# Tuning a minibinder against an aphid acetyltransferase

A methionine at the very start of the target chain marks this site on aralkylamine N-acetyltransferase from Aphididae. It begins a strand that pairs with the single strand of a 63-residue minibinder, whose two helices cover the neighbouring surface.

Target: MTFMAVSQTGDIMGVILNNIMHRDDEEEDEEDDETCNDNLKFKDIVVLLDKIKREANVFAQYKNVNRILEIKIVTVNEAYRGQGVCKALIDKTKEYALEMGCQMIYVECTSHYSAKAVERLGFQCIYSLAYNDYVNEHGEMVFKTQSPHRGAKVFVLPL

Starting binder: MSKIYIYMFTENKSQRRRLERIYLMGQASFLKGKYSPAQRKLEWRQFEEILKEMLEEYEAEIR

Modelled complex:
């Protein structure tokens, strides 16, 4: 499900793309990732997100939760920052999540800015992975980020 | 506060994959330290192109 924020003049201000996770759904949407000759950057980010989802293991942390709305994408056009677009998108997402019988909203944040944004909206951090600790098989850091972008975090919002 | 209109769409699998690829590539570029203001603008335009296609398809379906 996609929610799109649009201005009075028809400009696209931002978007949320979401998915519903069920407790017993362990298979990802299959994909033919071999059909796409993506560069190593794409593979690296996919592997990271896969790792943090497995390690956060949200259903094990919340044994009374069976349906979760996952935010896959939340992004706001730079030209429309500071106008409450992210909050408006999240508020609509909460409304939809409740309507669909979800008990929680789940989001993975790879930057300090996205983490701070959801924290200000009442989300709780349940998992963190420092980029300094995220190394490949040769002991080299996969991502060389600067402060304040120290790690990937998983946030939840109980409904 | 400016008025913000929220539209709801059921994306197809192809649309979702295209949007996710652009978004994840942007995050990967950011984490590798190669994410200039110009690249952010280009990324948004590519993203917006898909979103506009989705909006046009939605409008055609409700006619």
């Amino acid at each position: 499900m996609t929610f799109m924020a649009v201005s009075q003049t028809g400009d696209i201000m931002g978007v949320i793309l979401n998915n519903i996770m069920h407790r017993d759904d362990e298979e990802e949407d299959e994909e033919d990732d071999e059909t796409c000759n993506d560069n190593l950057k794409f593979k690296d980010i996919v592997v990271l997100l896969d790792k943090i989802k497995r390690e956060a293991n949200v259903f094990a942390q919340y044994k009374n939760v069976n349906r979760i709305l996952e935010i896959k994408i939340v992004t706001v056009n730079e030209a429309y920052r500071g106008q409450g677009v992210c909050k408006a998108l999240i508020d609509k997402t909460k409304e939809y999540a409740l309507e669909m019988g979800c008990q929680m909203i789940y989001v993975e944040c790879t930057s300090h800015y996205s983490a701070k944004a959801v924290e200000r909206l009442g989300f709780q951090c349940i998992y963190s992975l420092a980029y300094n600790d995220y190394v490949n098989e040769h002991g080299e850091m996969v991502f060389k980020t600067q402060s304040p972008h120290r790690g990937a975090k998983v946030f939840v919002l109980p409904l | 506060m400016s008025k913000i209109y929220i539209y709801m769409f059921t994306e197809n699998k192809s649309q979702r994959r295209r949007l996710e690829r652009i978004y994840l590539m942007g995050q990967a570029s950011f984490l590798k330290g190669k994410y200039s203001p110009a690249q952010r603008k280009l990324e948004w335009r590519q993203f917006e192109e898909i979103l506009k296609e989705m909006l046009e398809e939605y409008e055609a379906e409700i006619r």

All structures and outcomes here are computed predictions, untested by experiment. Each mutant is built on and compared with the incumbent, the best design so far, and its substitutions carry forward only if it takes that place. Substitutions are in the binder; three-letter residue names refer to the target unless marked otherwise.

## 1. F9Y/F30V

What happens when the phenylalanine on Met4 gains a hydroxyl and the one against Ser111 and His149 shrinks?

Prediction: The effect is positive, and this mutant becomes the incumbent. Tyrosine keeps the old contacts, while valine touches only His149. A smaller residue may fit better there, but neither substitution is tested alone.

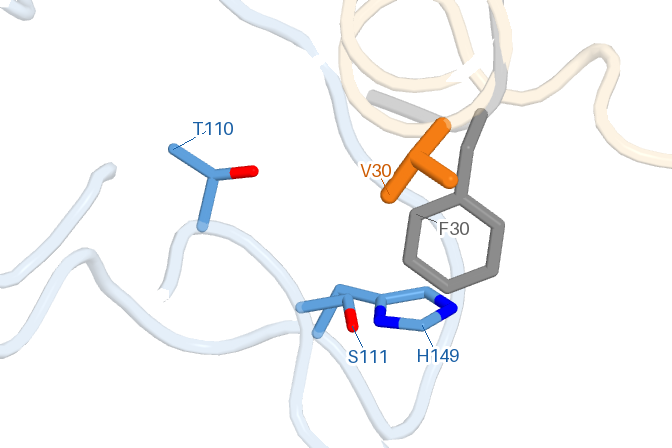
F30V, with the old side chain gray, the new one orange, and target Thr110, Ser111 and His149 blue. Each close-up shows one of several predicted models, with close polar atoms joined by dashes; the discussion ignores those that don't recur across predictions.

## 2. Y7H/R21E

Binder Tyr7 rests on Met4 and Val6, and binder Arg21 forms a salt bridge with Asp38. How do histidine and glutamate compare?

Prediction: The pair is deleterious. Histidine keeps the backbone hydrogen bond to Met4 but loses the packing against it. Glutamate puts a negative charge near Asp38, making repulsion a likely cause.

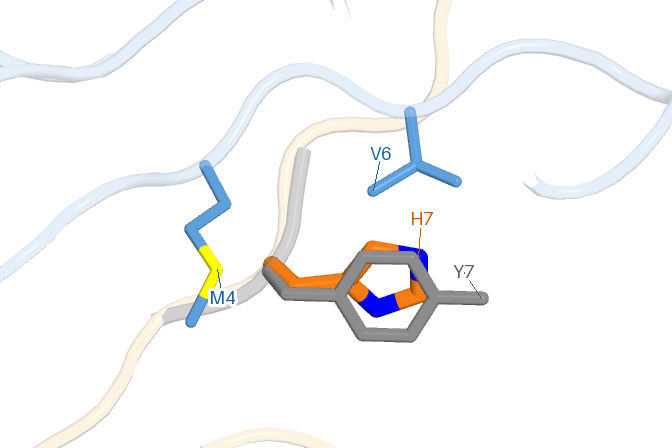
Y7H beside target Met4 and Val6.

## 3. M1S/Y9M/Q27I/K32R

In the binder, Met1 has no steady partner, Tyr9 lies on target Met4, Gln27 meets target Ile45 and Thr110, and Lys32 grazes target Lys144. What does replacing them do?

Prediction: This mutant outperforms in silico and becomes the incumbent. Methionine at 9 adds packing against Thr2, and isoleucine rests on Thr110. Arginine bonds to the Lys41 backbone and forms a salt bridge with Asp44. Any of these could contribute.

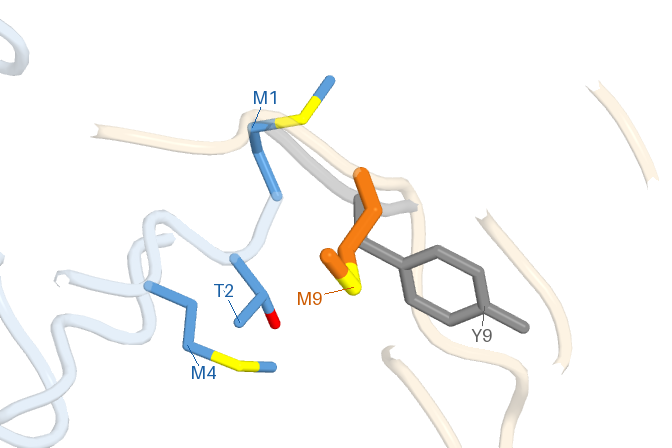
Y9M beside target Met1, Thr2 and Met4.

## 4. I4L/I6R/L31V/E48R

The isoleucines cover a largely nonpolar patch around Ala88, the leucine contacts Ile45, Leu48, Tyr131 and Phe143, and the glutamate brushes Ile12. What if all four change?

Prediction: The effect is strongly negative. Positions 4 and 6 leave their patch, backbone bonds to Met4 and Val6 disappear, and valine trades Leu48 for Thr145. A charged arginine in that patch plausibly unseats the strand.

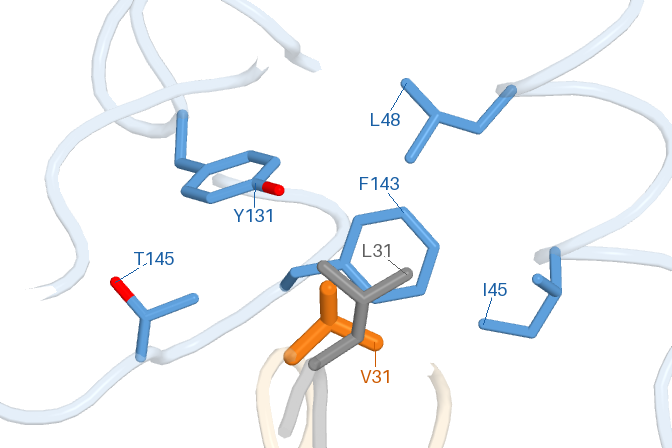
L31V among target Ile45, Leu48, Tyr131 and Phe143.

## 5. I6M/Y7F/E11L/L55M

Binder Glu11 hydrogen-bonds to Met1 and Thr2, while positions 6, 7 and 55 touch Phe3, Val6 and Met4, respectively. How do nonpolar replacements fare?

Prediction: Binding is much less likely, by the model. Leucine cannot reproduce glutamate's hydrogen bonds, and methionine at 6 loses Phe3. Both may loosen the hold on the target's first strand.

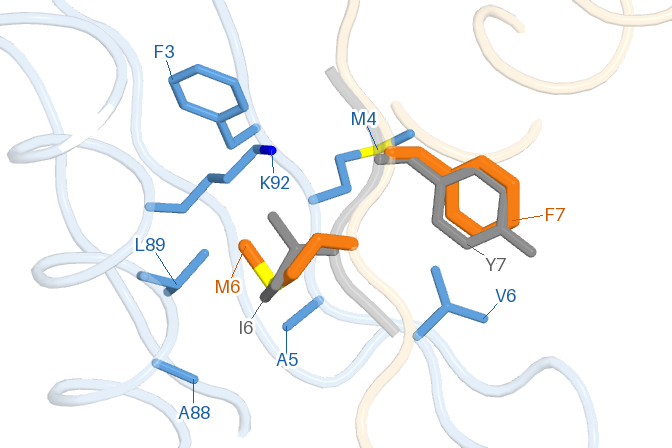
I6M and Y7F near target Phe3, Val6 and Ala88.

## 6. F47M/L55K

What follows from changing the phenylalanine on Ile73 and Thr75 and the leucine on Met4?

Prediction: The result is neutral. Methionine retains only Thr75, while lysine stretches across Met4, Val6, Gly10 and Ile12. Gains and losses may cancel.

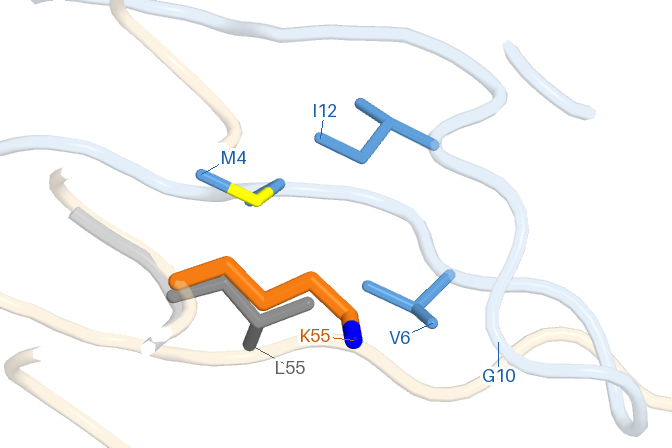
L55K with target Met4, Val6, Gly10 and Ile12.

## 7. K3E/I4E

Binder Lys3 skims Val6 through Gln8, and binder Ile4 nestles among Met13, Val85 and Ala88. What do two glutamates do here?

Prediction: They underperform in silico. Position 4 keeps only Met13, probably because a carboxylate suits this hydrophobic patch poorly.

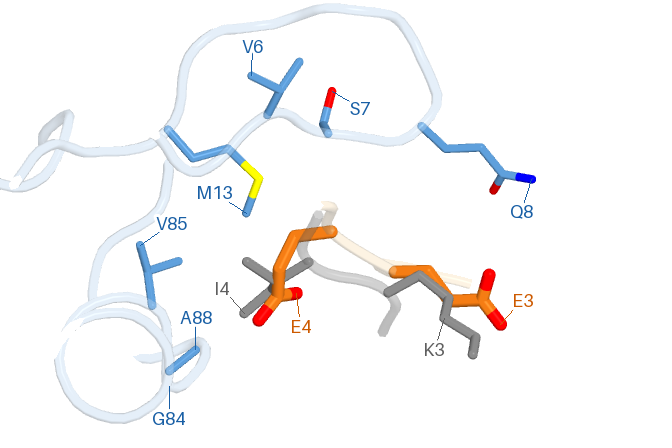
I4E and K3E near target Gln8, Met13, Val85 and Ala88.

## 8. L24P/L31T

One leucine touches Phe42, the other the cluster around Ile45 and Tyr131. Can proline and threonine stand in?

Prediction: The combination is highly deleterious. Threonine keeps Phe143 but shifts toward Thr145, and the Asp44 salt bridge disappears. Proline still reaches Phe42 but, lacking a backbone hydrogen-bond donor, may distort the binder's first helix.

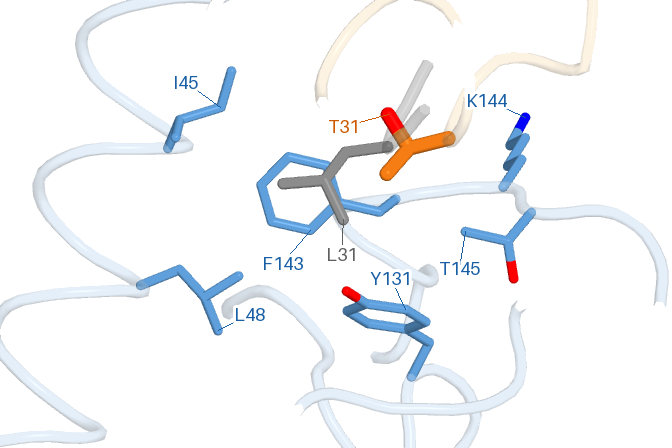
L31T with target Ile45, Tyr131, Phe143 and Thr145.

## 9. Y7F/E11M/L19V/R40W

The tyrosine lies on Val6, the glutamate bonds to Met1 and Thr2, the leucine grazes Ile73, and the arginine pairs with Glu78. How does this mutant compare?

Prediction: It underperforms by a wide margin in silico. Methionine keeps only Leu17, and tryptophan gives up the salt bridge. The other two contacts persist, pointing to the lost polar interactions as a likely cause.

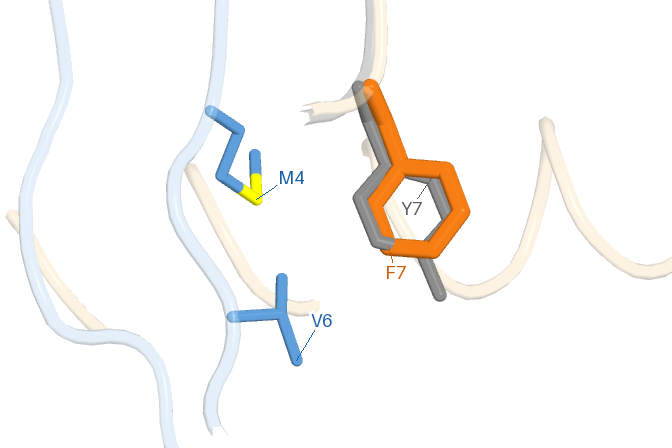
Y7F beside target Met4 and Val6.

## 10. Y5Q/Y23N

What if amides replace the tyrosine on Ser7 and Gln8 and the tyrosine on Ile73?

Prediction: Binding is about as likely as before, by the model. Glutamine loses the packing but keeps the backbone bond to Val6, and asparagine still meets Ile73. Neither ring appears essential.

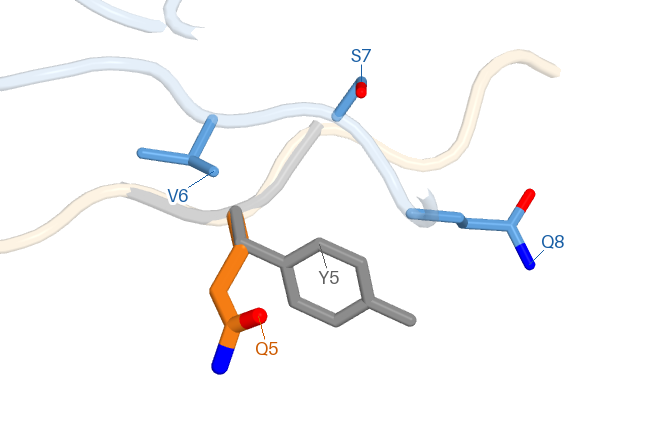
Y5Q alongside target Val6, Ser7 and Gln8.

## 11. I4P/R16M/R32H/G33R

The isoleucine sits in the Val85 patch, the arginines bond to Asn18 and Asp44, and the glycine backbone bonds to Gln146. What comes of exchanging them?

Prediction: The effect is negative. Proline loses Val85 and Ala88, the Asn18 and Gln146 bonds vanish, and histidine offers Asp44 a hydrogen bond in place of a salt bridge. The cost may be shared.

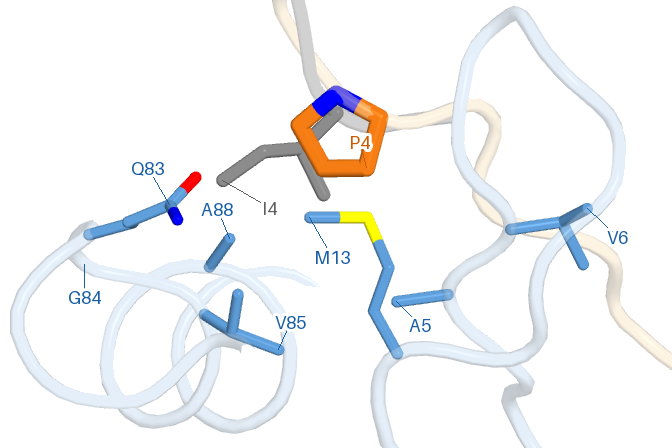
I4P near target Ala5, Met13, Val85 and Ala88.

## 12. K3E/Y7F

Does it matter if the lysine skimming Val6 through Gln8 reverses charge and the tyrosine on Val6 loses its hydroxyl?

Prediction: The pair is neutral, with contacts unchanged. This suggests that other substitutions drive the losses in mutants 5, 7 and 9, and points to I4E in mutant 7.

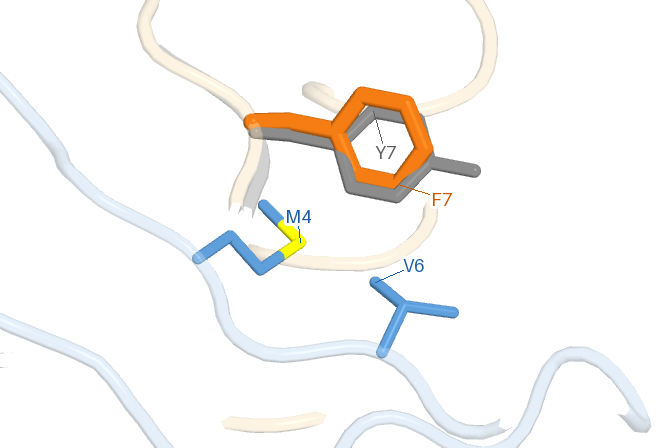
Y7F next to target Met4 and Val6.

## 13. R32S/G33R

Binder Arg32 engages Lys41 and Asp44, and the adjacent glycine bonds to Gln146. What if the arginine moves along one position?

Prediction: The move is deleterious. Serine merely touches Lys41, and the new arginine finds no steady partner. The charge apparently does not serve the same purpose at 33.

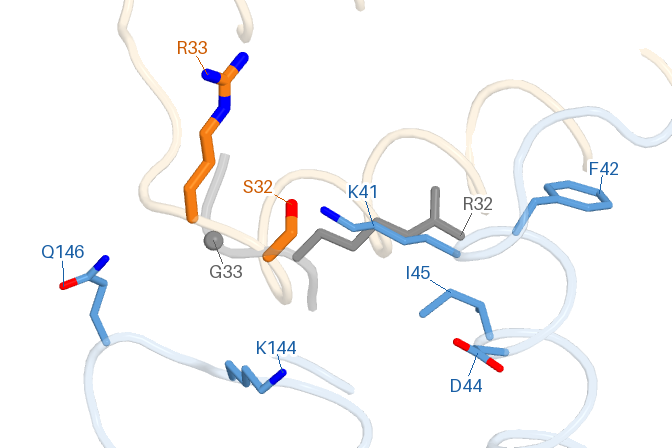
R32S and G33R near target Lys41, Asp44 and Gln146.

## 14. I4L/L51I

Binder Ile4 contacts Met13, Val85 and Ala88; binder Leu51 contacts Met4, Ile12 and Val15. What does swapping these isomers do?

Prediction: The mutant is far less likely to bind, by the model. Both positions keep their partners, and small packing losses at Ser7 and Thr2 hardly explain so large a drop. Side-chain branching may matter.

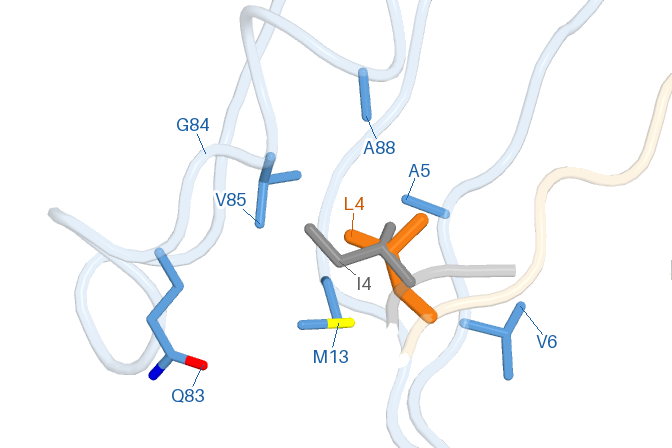
I4L among target Met13, Val85 and Ala88.

## 15. M8F/M25W/V30L/L31Q

These positions touch Phe3, Phe42, His149 and the Ile45 cluster, respectively. How do three larger residues and a polar one perform?

Prediction: The net effect is neutral. The aromatics keep the methionines' partners, and leucine at 30 adds Thr110, Tyr131 and Thr145. Glutamine hydrogen-bonds to Asp44, Val142 and Lys144. These gains may offset reduced packing at 31 and the lost salt bridge from binder Arg32.

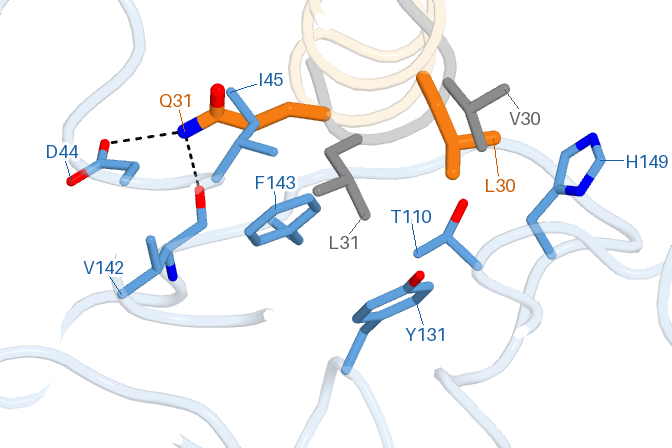
L31Q and V30L near target Asp44, Tyr131, Phe143 and His149.

## 16. R17Y/G33N

What happens on replacing the arginine paired with Asp32 and the glycine bonded to Gln146?

Prediction: The mutant roughly matches the incumbent in silico. Tyrosine forfeits the salt bridge, while asparagine bonds to the backbones of Lys144 and Gln146. Either the bridge matters little or asparagine compensates.

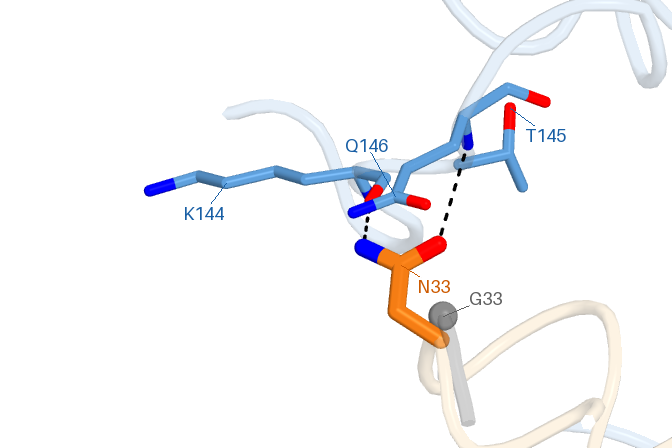
G33N beside target Lys144, Thr145 and Gln146.

## 17. E11D/R40S

Can shorter residues replace the glutamate bonded to Met1 and Thr2 and the arginine paired with Glu78?

Prediction: Shortening them is deleterious. Aspartate keeps some hydrogen bonds but misses the Thr2 backbone, and serine cannot form the salt bridge. Either loss could be responsible.

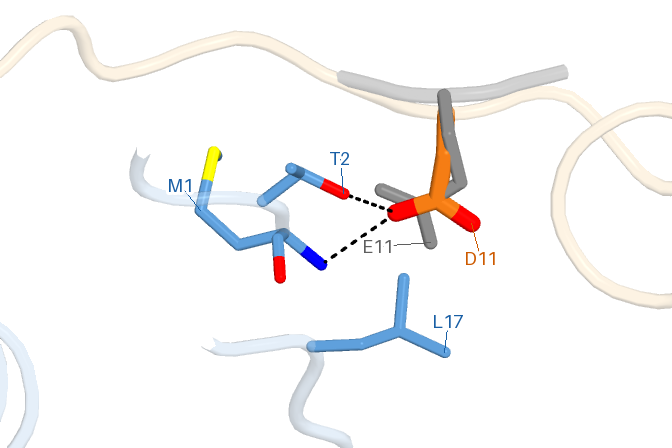
E11D with target Met1, Thr2 and Leu17.

## 18. R16Y/L19F

Binder Arg16 lies on Leu17 and bonds to the Asn18 backbone, while binder Leu19 brushes Ile73. What do aromatic rings bring?

Prediction: Their effect is negative. Both settle against Leu17, but the Asn18 bond is gone, and packing seemingly does not make up for it.

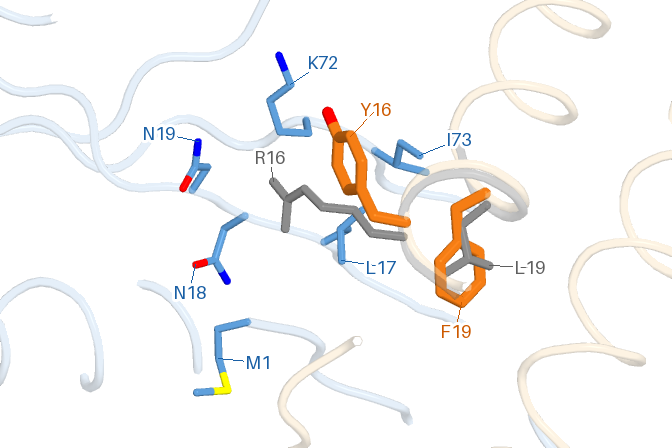
R16Y and L19F near target Leu17, Asn18 and Ile73.

## 19. E11D/I27F/K52R/M54D

Position 11 bonds to Met1 and Thr2, while 27, 52 and 54 touch Thr110, Ile12 and Thr2, respectively. How does this combination fare?

Prediction: It underperforms in silico. Phenylalanine adds Ile45, Leu48 and Leu49, and arginine bonds to the Gly10 backbone. However, both aspartates lose Thr2, and position 11 has no steady contact left, which probably outweighs those gains.

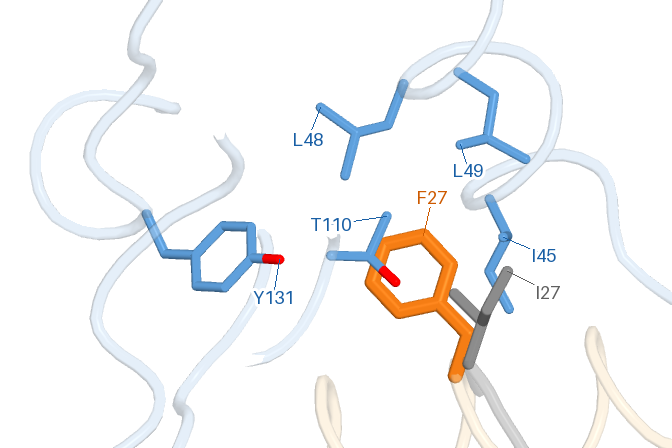
I27F among target Ile45, Leu48, Leu49 and Thr110.

## What this target wants

The best design is mutant 3, which differs from the start by M1S/F9M/Q27I/F30V/K32R. By the model, it is far more likely to bind than the starting design, and its interface is predicted with confidence.

Final binder: SSKIYIYMMTENKSQRRRLERIYLMGIASVLRGKYSPAQRKLEWRQFEEILKEMLEEYEAEIR

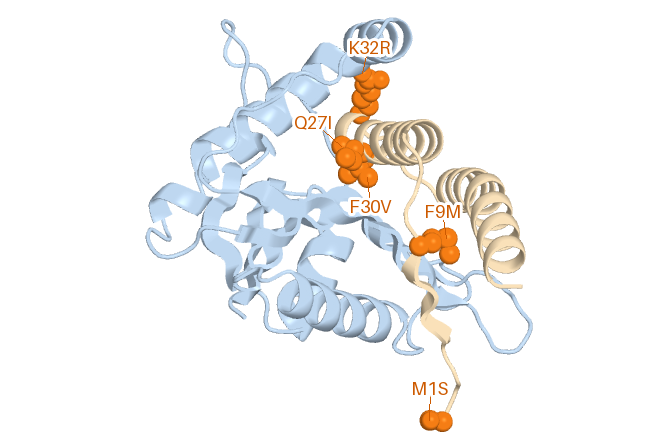
The final complex, with the target pale blue, the binder pale orange, and side chains that differ from the start as orange spheres.

Because substitutions come in groups, single-position preferences are inferences. The predictions favor a binder strand paired with the backbones of Thr2, Met4 and Val6, with isoleucines at 4 and 6 against the hydrophobic patch around Ala88. They also favor glutamate at 11, long enough to hydrogen-bond to the backbones of both Met1 and Thr2. Every mutant altering 4, 6 or 11 underperforms.

The beneficial combinations supply methionine at 9, aliphatic residues at 27 and 30, and arginine at 32 facing Asp44. Arginines at 16, 21 and 40 also seem worth keeping for Asn18, Asp38 and Glu78, as do leucines at 24 and 51 for nonpolar packing. Positions 3, 5 and 23 appear more forgiving.

The predictions argue against charge at 4 or 6, an acid facing Asp38, proline within the first helix, and arginine at 33. Even swapping leucine and isoleucine at 4 and 51 calls for caution.